# Designing a minibinder for a heme NO-binding domain

An arginine sits on one of this target's helices, its positive charge next to a patch of hydrophobic side chains. Nearby are a lysine on a strand and a loop rich in small residues. The target is a heme NO-binding domain-containing protein from Myxococcota, possibly one domain of a longer chain, and the 64-residue binder lays two helices across this surface. All structures and effects described here come from a structural model and are plausible predictions that have not been measured.

Target sequence: MTTERKLKGINFLGTLKTLGKQHGPEVQKRVEARLPGELGETFRHGALLASGWYPASWYGQLLDAIVAETRGDASSVRMLSREAVAADFKTLFKVVRLFMTPQSALKQSMRVSRRYIDGGDIEVVDAGDGHIHYRFRDYHGYSRLMWWDFIGGIEGVLTNLGAEDMTARIIEGGDDGDPTLEVMLRWRDR

Starting binder: MKEFLKKAIEKLRKASDKLQSIDIKLFYTGLDSPELDKLIKEAQKLVEEVVKEIFDYLMKEEKQ

Modelled complex:
């Protein structure tokens, strides 16, 4: 039996905050008003809690609303997530990041992410200077936009470590309803 | 009654924010432990459950 994955409310609230900083408070308000169904009712009553756990499909609905209001796409979601995570990482790891390698920072960030994402299995297929090959499995309920949000988040961590010219190549999965993503991430150090 | 309950949700939302902040700070300062993680998760779950009960009540009342 496969159960839809969940995400903590802080992911929703953090993404909306970053959206407001980039696109202005009026765009943020329009996205909030566009939130459908139970997600929308929960949010507008102030009942979407930072520490609460919510279905992956709700996060997909948030990303859909953002794309609609900003006339965006998967690439714009990726960039929004990259900035959101880069900002959080910079604050949280202000001192420690001076001593971390990219590989250790990514490993620590994956461990941290499990506190906010009820995720499936994470496998590092291969890693080396300027690259890492991830295979994610059993992420039930994920949409294509959510996968690009996830990729952007990983890139946000890398940005704080001086990574430049980041690229992501999907090897397998990463579409609507795929519980799997296999991706090659590449970057240039400093 | 409704206004009281809406204000209660607002206070509980602020408590949720603080619990989440505590969790993050303990983790990044290295002061976390399995014992503290469990207590924080239990507190977070209680806040979440109460907010959901209030929210469900408000939604049912609005539909009538």
């Amino acid at each position: 039996m496969t159960t839809e994955r969940k995400l903590k409310g802080i992911n929703f609230l953090g993404t909306l905050k970053t959206l407001g900083k980039q696109h202005g408070p009026e765009v943020q308000k329009r996205v909030e008003a566009r939130l459908p169904g139970e997600l929308g009712e929960t949010f507008r009553h102030g009942a979407l809690l930072a520490s609460g756990w919510y279905p992956a499909s709700w996060y997909g609905q948030l990303l859909d609303a953002i794309v609609a209001e900003t006339r965006g796409d998967a690439s714009s979601v990726r960039m929004l997530s990259r900035e959101a995570v880069a900002a959080d990482f910079k604050t949280l790891f202000k001192v420690v990041r001076l001593f971390m390698t990219p590989q250790s920072a990514l490993k620590q960030s994956m461990r941290v992410s499990r506190r906010y994402i009820d995720g499936g299995d994470i496998e590092v297929v291969d890693a080396g200077d300027g690259h890492i090959h991830y295979r994610f499995r059993d992420y039930h309920g994920y949409s294509r936009l959510m996968w690009w949000d996830f990729i952007g988040g990983i890139e946000g961590v890398l940005t704080n470590l001086g990574a430049e010219d980041m690229t992501a190549r999907i090897i397998e999965g990463g579409d609507d309803g795929d519980p799997t993503l296999e991706v090659m991430l590449r970057w240039r150090d400093r | 009654m409704k206004e009281f309950l809406k204000k209660a949700i607002e206070k509980l939302r602020k408590a949720s924010d603080k619990l989440q902040s505590i969790d993050i700070k303990l983790f990044y300062t290295g002061l976390d432990s399995p014992e503290l993680d469990k207590l924080i998760k239990e507190a977070q779950k209680l806040v979440e459950e109460v907010v959901k009960e209030i929210f469900d009540y408000l939604m049912k009342e609005e539909k009538q």

Each candidate is made from the current lead, the best design so far, and compared with it. Substituted positions always belong to the binder. The residues they touch belong to the target, and any other binder residue is identified as such.

## The target's loop and neighboring helices

The binder's E48, on its second helix, rests against G52 and hydrogen-bonds to the backbone of W53. What does E to Q at position 48 do?

It is predicted to boost binding, and this candidate becomes the current lead. Glutamine keeps both contacts, while new salt bridges join the binder's D23 to K8 and its K52 to E38. A neutral amide of the same length probably suits this spot because it bonds to the backbone without the cost of partly burying a charge.

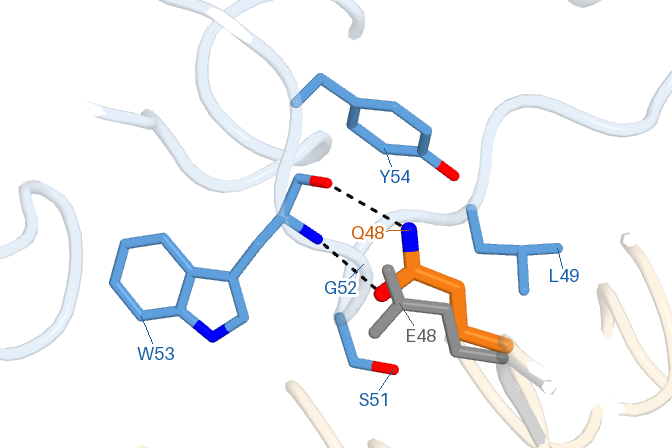
E to Q at position 48 near the target's G52 and W53, with the old side chain gray, the new one orange and target residues blue. In every panel, a dashed line is a polar contact in that particular model; a bond that most other predictions lack is treated as absent in the text.

On the first helix, S16 touches L49 and hydrogen-bonds to A50 and S51, while Y28 lies against F89, L92, F93 and V112. How does S to G at position 16 fare alongside Y to Q at position 28?

The pair is predicted to be damaging. Glycine only grazes S51, and glutamine only grazes F89. The lost hydrogen bonds and the lost aromatic cover for a hydrophobic patch could each be responsible.

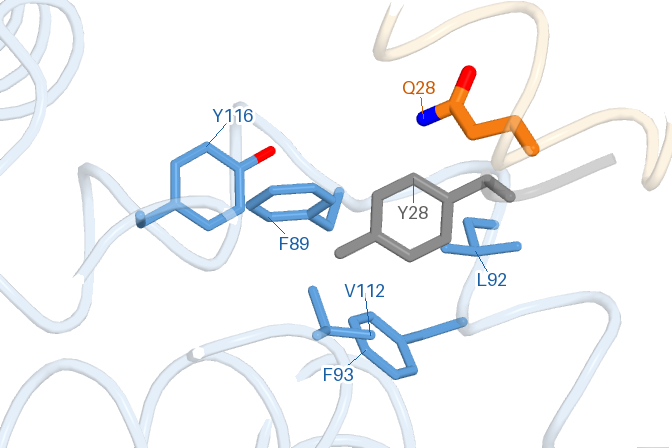
Y to Q at position 28, with the target's F89, L92, F93 and V112.

D17 only brushes A50, whereas F55 nestles against E41, T42, H45 and A47. What follows from D to N at position 17 with F to W at position 55?

Predicted binding diminishes sharply. Asparagine remains marginal, tryptophan retains only H45, and the binder's E62 loses its hydrogen bond to that histidine. The double ring may be too large here, though the substitution at 17 could contribute.

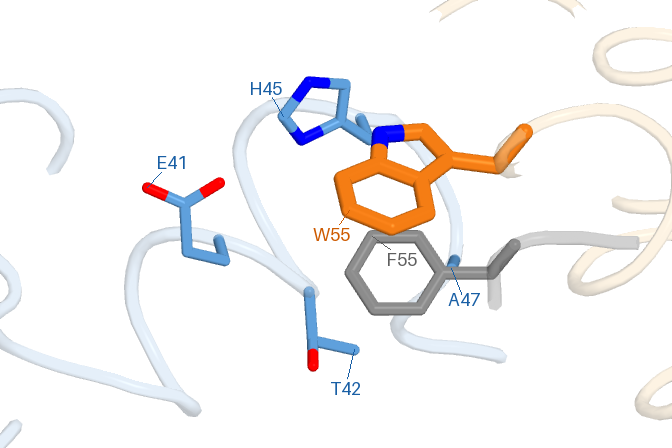
F to W at position 55, with the target's E41, T42, H45 and A47.

## Around the target's R115 and K8

F27 lies across R111, V112 and R115, and D17 sits at the fringe near A50. What happens with D to Q at position 17 and F to W at position 27?

This candidate is predicted to be severely damaging, and the model cannot place it reliably, so its contacts are unknown. Tryptophan may crowd the target's helix, but the loss of D17, shared with the previous candidate, is also a suspect.

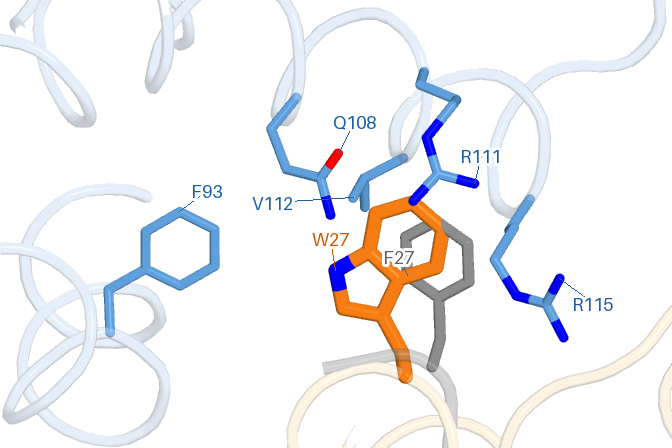
F to W at position 27, overlaid on the current lead's pose near the target's R111, V112 and R115.

S16 bonds to the loop at A50 and S51, and F27 covers R111, V112 and R115. How does the design respond to S to T at position 16 plus F to H at position 27?

A large drop in binding is predicted. Threonine touches L49 but makes none of serine's hydrogen bonds, perhaps because its methyl group interferes. Histidine gains a hydrogen bond to R115 and loses R111. The binder's D23 and Q44 also let go of K8, so the disturbance is widespread.

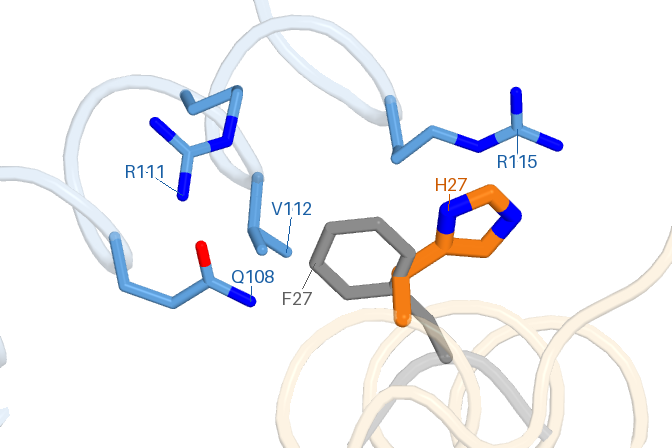
F to H at position 27, with the target's R111, V112 and R115.

Q44 hydrogen-bonds to K8 and leans on S51, while V47 hardly reaches L49. What comes of Q to M at position 44 and V to Y at position 47?

Together they are predicted to diminish binding. Methionine keeps S51 but cannot replace the amide's bond to K8, and tyrosine gains no real contact. The binder's S16 also loses its backbone bonds to the loop, which new ones from its R13 and D17 apparently fail to offset.

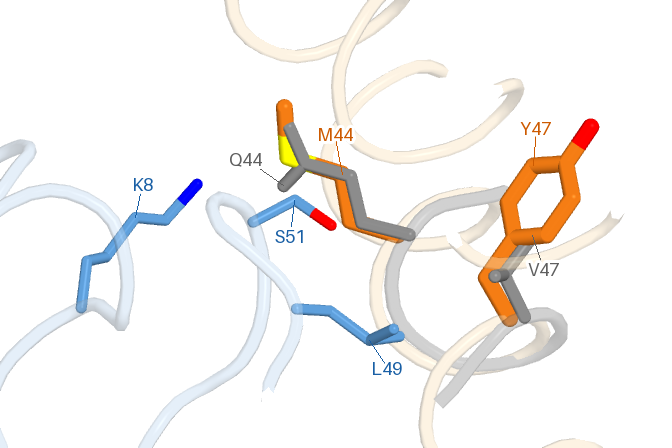
Q to M at position 44 and V to Y at position 47, with the target's K8, L49 and S51.

D37 forms a salt bridge with R115. What is the effect of D to K at position 37?

The reversal is predicted to be damaging. Lysine puts a positive charge beside the arginine, and the binder's F27 loses R111. Although the binder's D32 picks up a bridge to R115, replacing attraction with repulsion at 37 likely costs more.

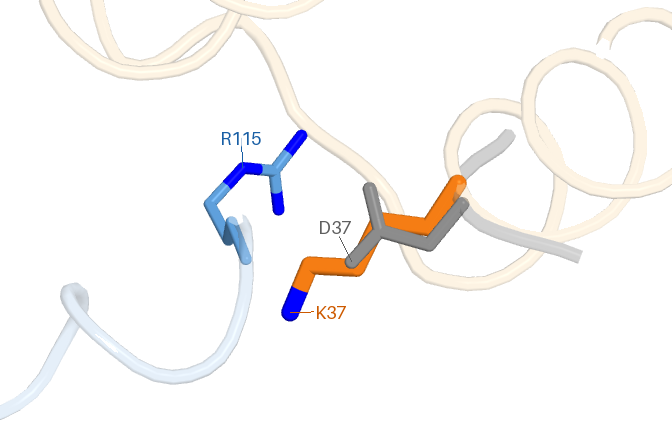
D to K at position 37, beside the target's R115.

Both F27 and D37 contact R115, with the ring also reaching R111 and V112. How do F to S at position 27 and D to Q at position 37 fare?

Binding is predicted to diminish. Serine keeps V112 and R115 but misses R111, and glutamine touches R115 without a salt bridge. The binder's D32 again pairs with the arginine. Either the reduced hydrophobic surface or the missing charge could explain the decline.

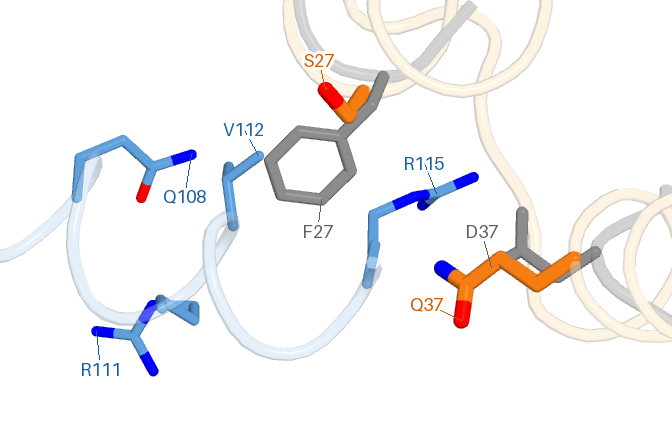
F to S at position 27 and D to Q at position 37, with the target's R111, V112 and R115.

D23 makes salt bridges to K8 and R115, one helical turn from where F27 meets R111, V112 and R115. What about D to N at position 23 with F to L at position 27?

The combination is predicted to be highly damaging. Asparagine scarcely reaches either basic residue, leucine loses R111, and the binder's Q20 comes away from I10 and A50. Removing an acid from between two positive charges is a plausible cause, although leucine's share cannot be separated.

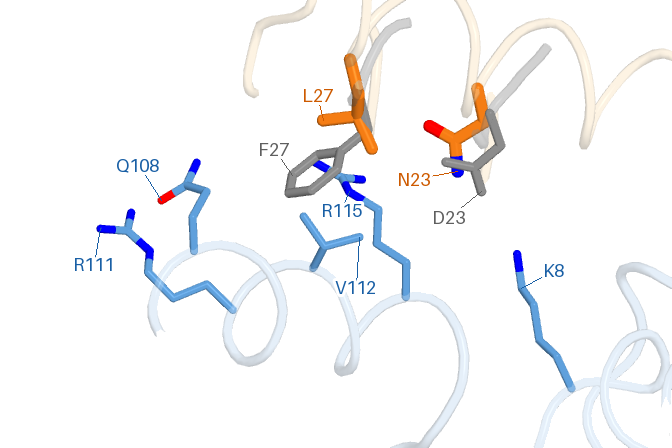
D to N at position 23 and F to L at position 27, with the target's K8, R111, V112 and R115.

## Along the target's loop from G46 to G52

Q48 sits against G52 and bonds to the backbone of W53. What does Q to R at position 48 bring?

It is predicted to diminish binding greatly. Arginine gives up both contacts and merely skims L49 and S51, while the binder's D23 and Q44 lose K8. The longer, charged side chain probably cannot fit where glutamine does, and its charge may be unwelcome near the target's lysine.

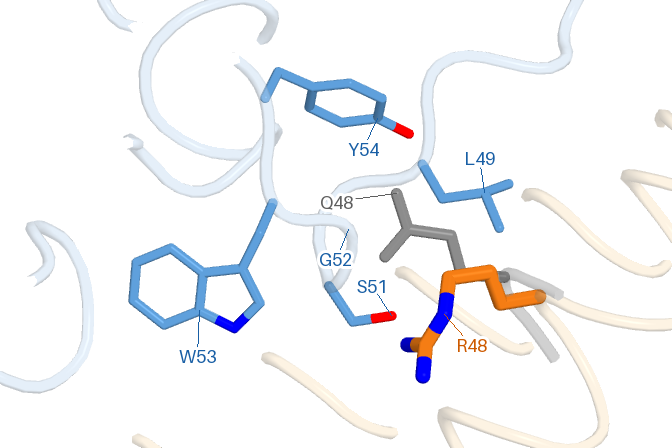
Q to R at position 48, with the target's L49, S51, G52 and W53.

R13 rests on G46 and L49, and Q44 contacts K8 and S51. How does R to K at position 13 combine with Q to T at position 44?

The predicted damage is heavy. Lysine keeps L49 but loses G46, and threonine keeps S51 without bonding to K8. Arginine's flat tip and glutamine's reach may both matter in ways that a similar charge or polarity cannot replace.

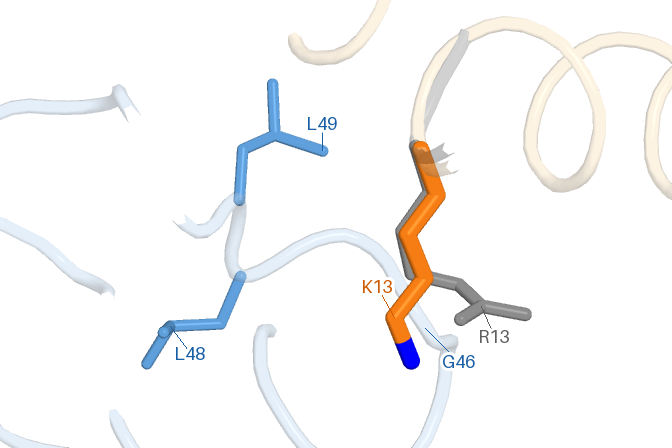
R to K at position 13, with the target's G46 and L49.

V51 makes hydrophobic contact with A47 and L49. What happens with V to A at position 51?

The substitution is predicted to be tolerated, with little difference either way, so the current lead stays. Alanine still touches L49, and the binder's I9 takes over contact with A47, which may compensate for the smaller side chain.

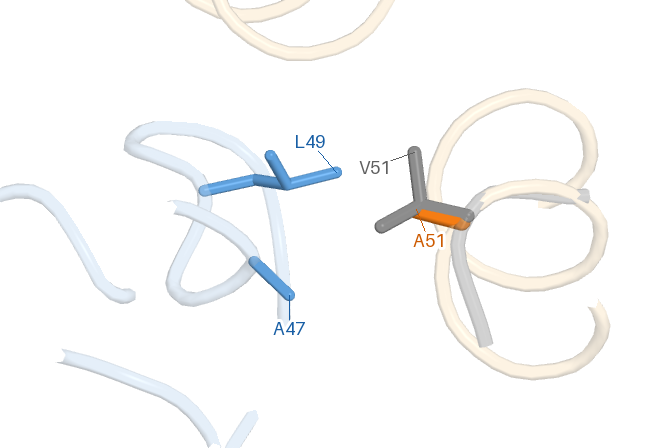
V to A at position 51, with the target's A47 and L49.

V47 lies just within reach of L49, and the binder's K52 forms a salt bridge with E38. What results from V to A at position 47 and K to E at position 52?

Predicted binding falls steeply. Alanine remains peripheral, while glutamate loses the bridge and only brushes Y54. An acid may be unwelcome near E38, but the smaller residue at 47 could also weaken the packing between the binder's helices.

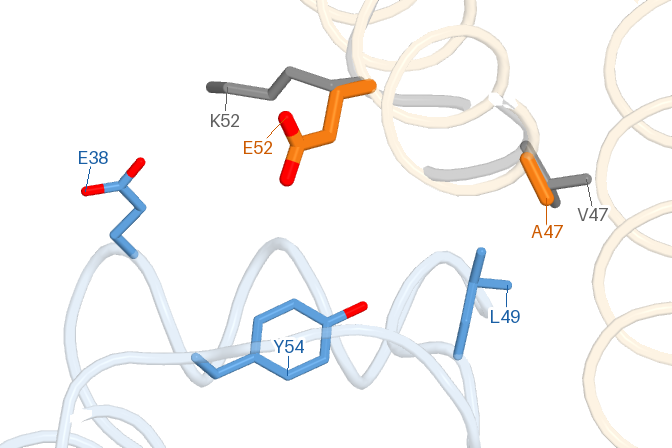
V to A at position 47 and K to E at position 52, with the target's E38, L49 and Y54.

I24 presses against L92 and Y116, and Q48 meets G52 and W53. How do I to P at position 24 and Q to D at position 48 perform?

They are predicted to be strongly damaging. Proline makes only glancing contacts, and the binder's F27 loses R111 and R115, as might follow from a distorted helix. Aspartate bonds to S51 instead of W53, probably being too short to reach it.

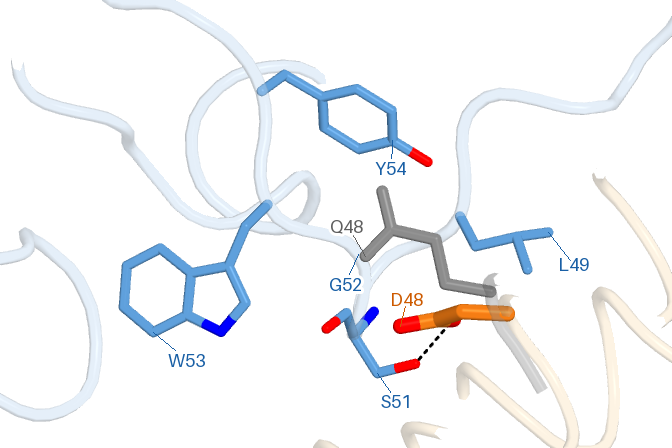
Q to D at position 48, with the target's S51, G52 and W53.

## Across the site, from R115 to H45

D23 pairs with K8 and R115, while M59 touches H45. What is the outcome of D to E at position 23 with M to K at position 59?

The pair is predicted to be advantageous, and this candidate becomes the current lead. Glutamate keeps both salt bridges and also lies against R115, whereas lysine hardly contacts H45. The binder's D32 gains a bridge to R115 and its Q48 reaches L49, though its K52 loses E38 and its K41 comes near R115's like charge. The longer acid may fit better, but neither substitution is tested alone.

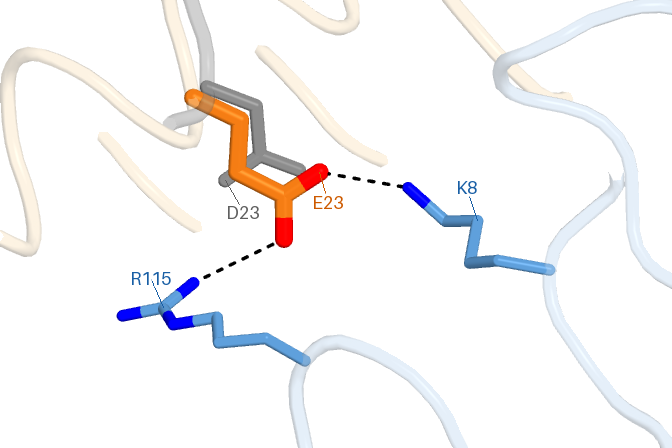
D to E at position 23, with the target's K8 and R115.

F55 lies against E41, T42, H45 and A47. What does F to H at position 55 do?

Histidine is predicted to be tolerated, without improving on the current lead. It preserves those contacts and adds a hydrogen bond to H45, while the binder's E62 loses its own bond to that residue. A single flat ring seems to suit this partly polar surface.

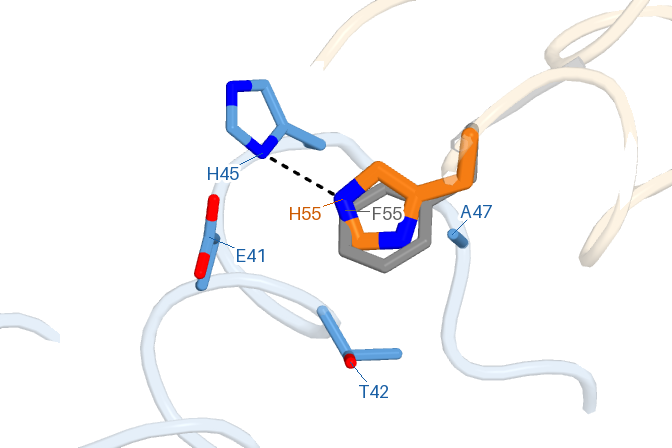
F to H at position 55, with the target's E41, T42, H45 and A47.

L31, in the binder's loop, has no lasting target contact, while F55 covers E41, T42, H45 and A47. What if L to H at position 31 accompanies F to H at position 55?

Predicted binding is essentially unchanged, and neither substitution is kept. H31 stays clear of the target, H55 behaves as before, and the binder's K59 gains a salt bridge to E41. Position 31 probably matters little to this interface.

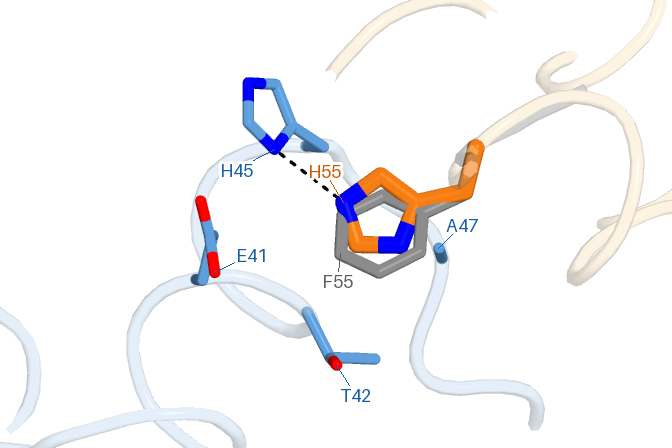
F to H at position 55 in the candidate that also carries H31, with the target's E41, T42, H45 and A47.

I9 skims H45, G46 and A47, while S16 touches L49 and bonds to A50 and S51. How do I to N at position 9 and S to W at position 16 fare?

They are predicted to be very damaging, and no dependable bound arrangement emerges. Tryptophan probably cannot fit where serine tucks against the loop, though losing the hydrophobic I9 may add to the harm.

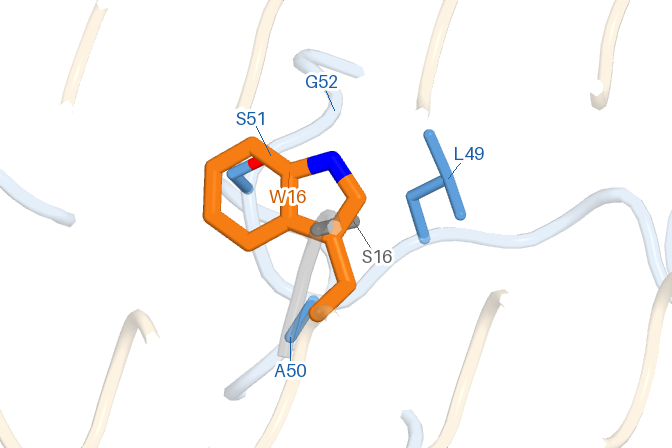
S to W at position 16, with the target's L49, A50 and S51.

## What this target wants

The best design carries E to Q at position 48, D to E at position 23 and M to K at position 59. It is predicted to bind much better than the start, with a confidently modelled interface.

Final binder: MKEFLKKAIEKLRKASDKLQSIEIKLFYTGLDSPELDKLIKEAQKLVQEVVKEIFDYLKKEEKQ

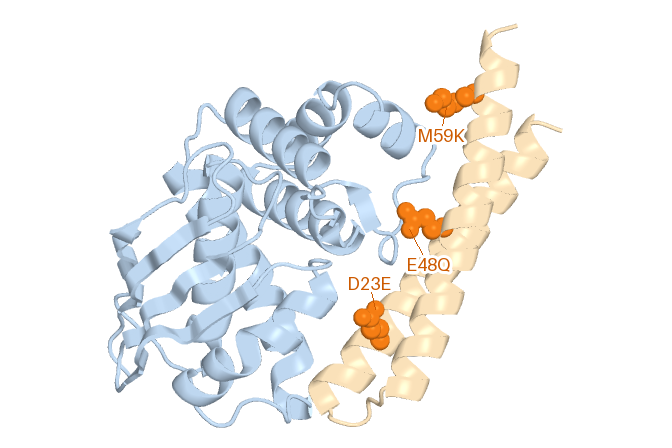
The final complex, with the target pale blue, the binder pale orange and side chains that differ from the start as orange spheres.

Around the target's R115, the predictions favor acids at binder positions 23 and 37, supported by D32, with E23 also reaching K8. Next to them, they favor keeping the binder's F27 against R111, V112 and R115, I24 against Y116, and Y28 against F89, V96 and F99, although these hydrophobic residues are only ever changed in pairs with other positions.

Along the target's loop and adjacent strands, the predictions favor well-fitted hydrogen bonding: a small serine at binder position 16, arginine at 13, and glutamine at 20, 44 and 48. The evidence is clearest at 48, where the neutral amide outperforms both glutamate and arginine. Position 51 accepts valine or alanine, and 55 accepts phenylalanine or histidine.

The predictions argue most directly against a positive charge at binder position 37 or 48. Paired substitutions also suggest avoiding tryptophan at 16, 27 or 55, proline at 24, an acid at 52, and the loss of the side chains at 23 and 44 that hold the target's K8.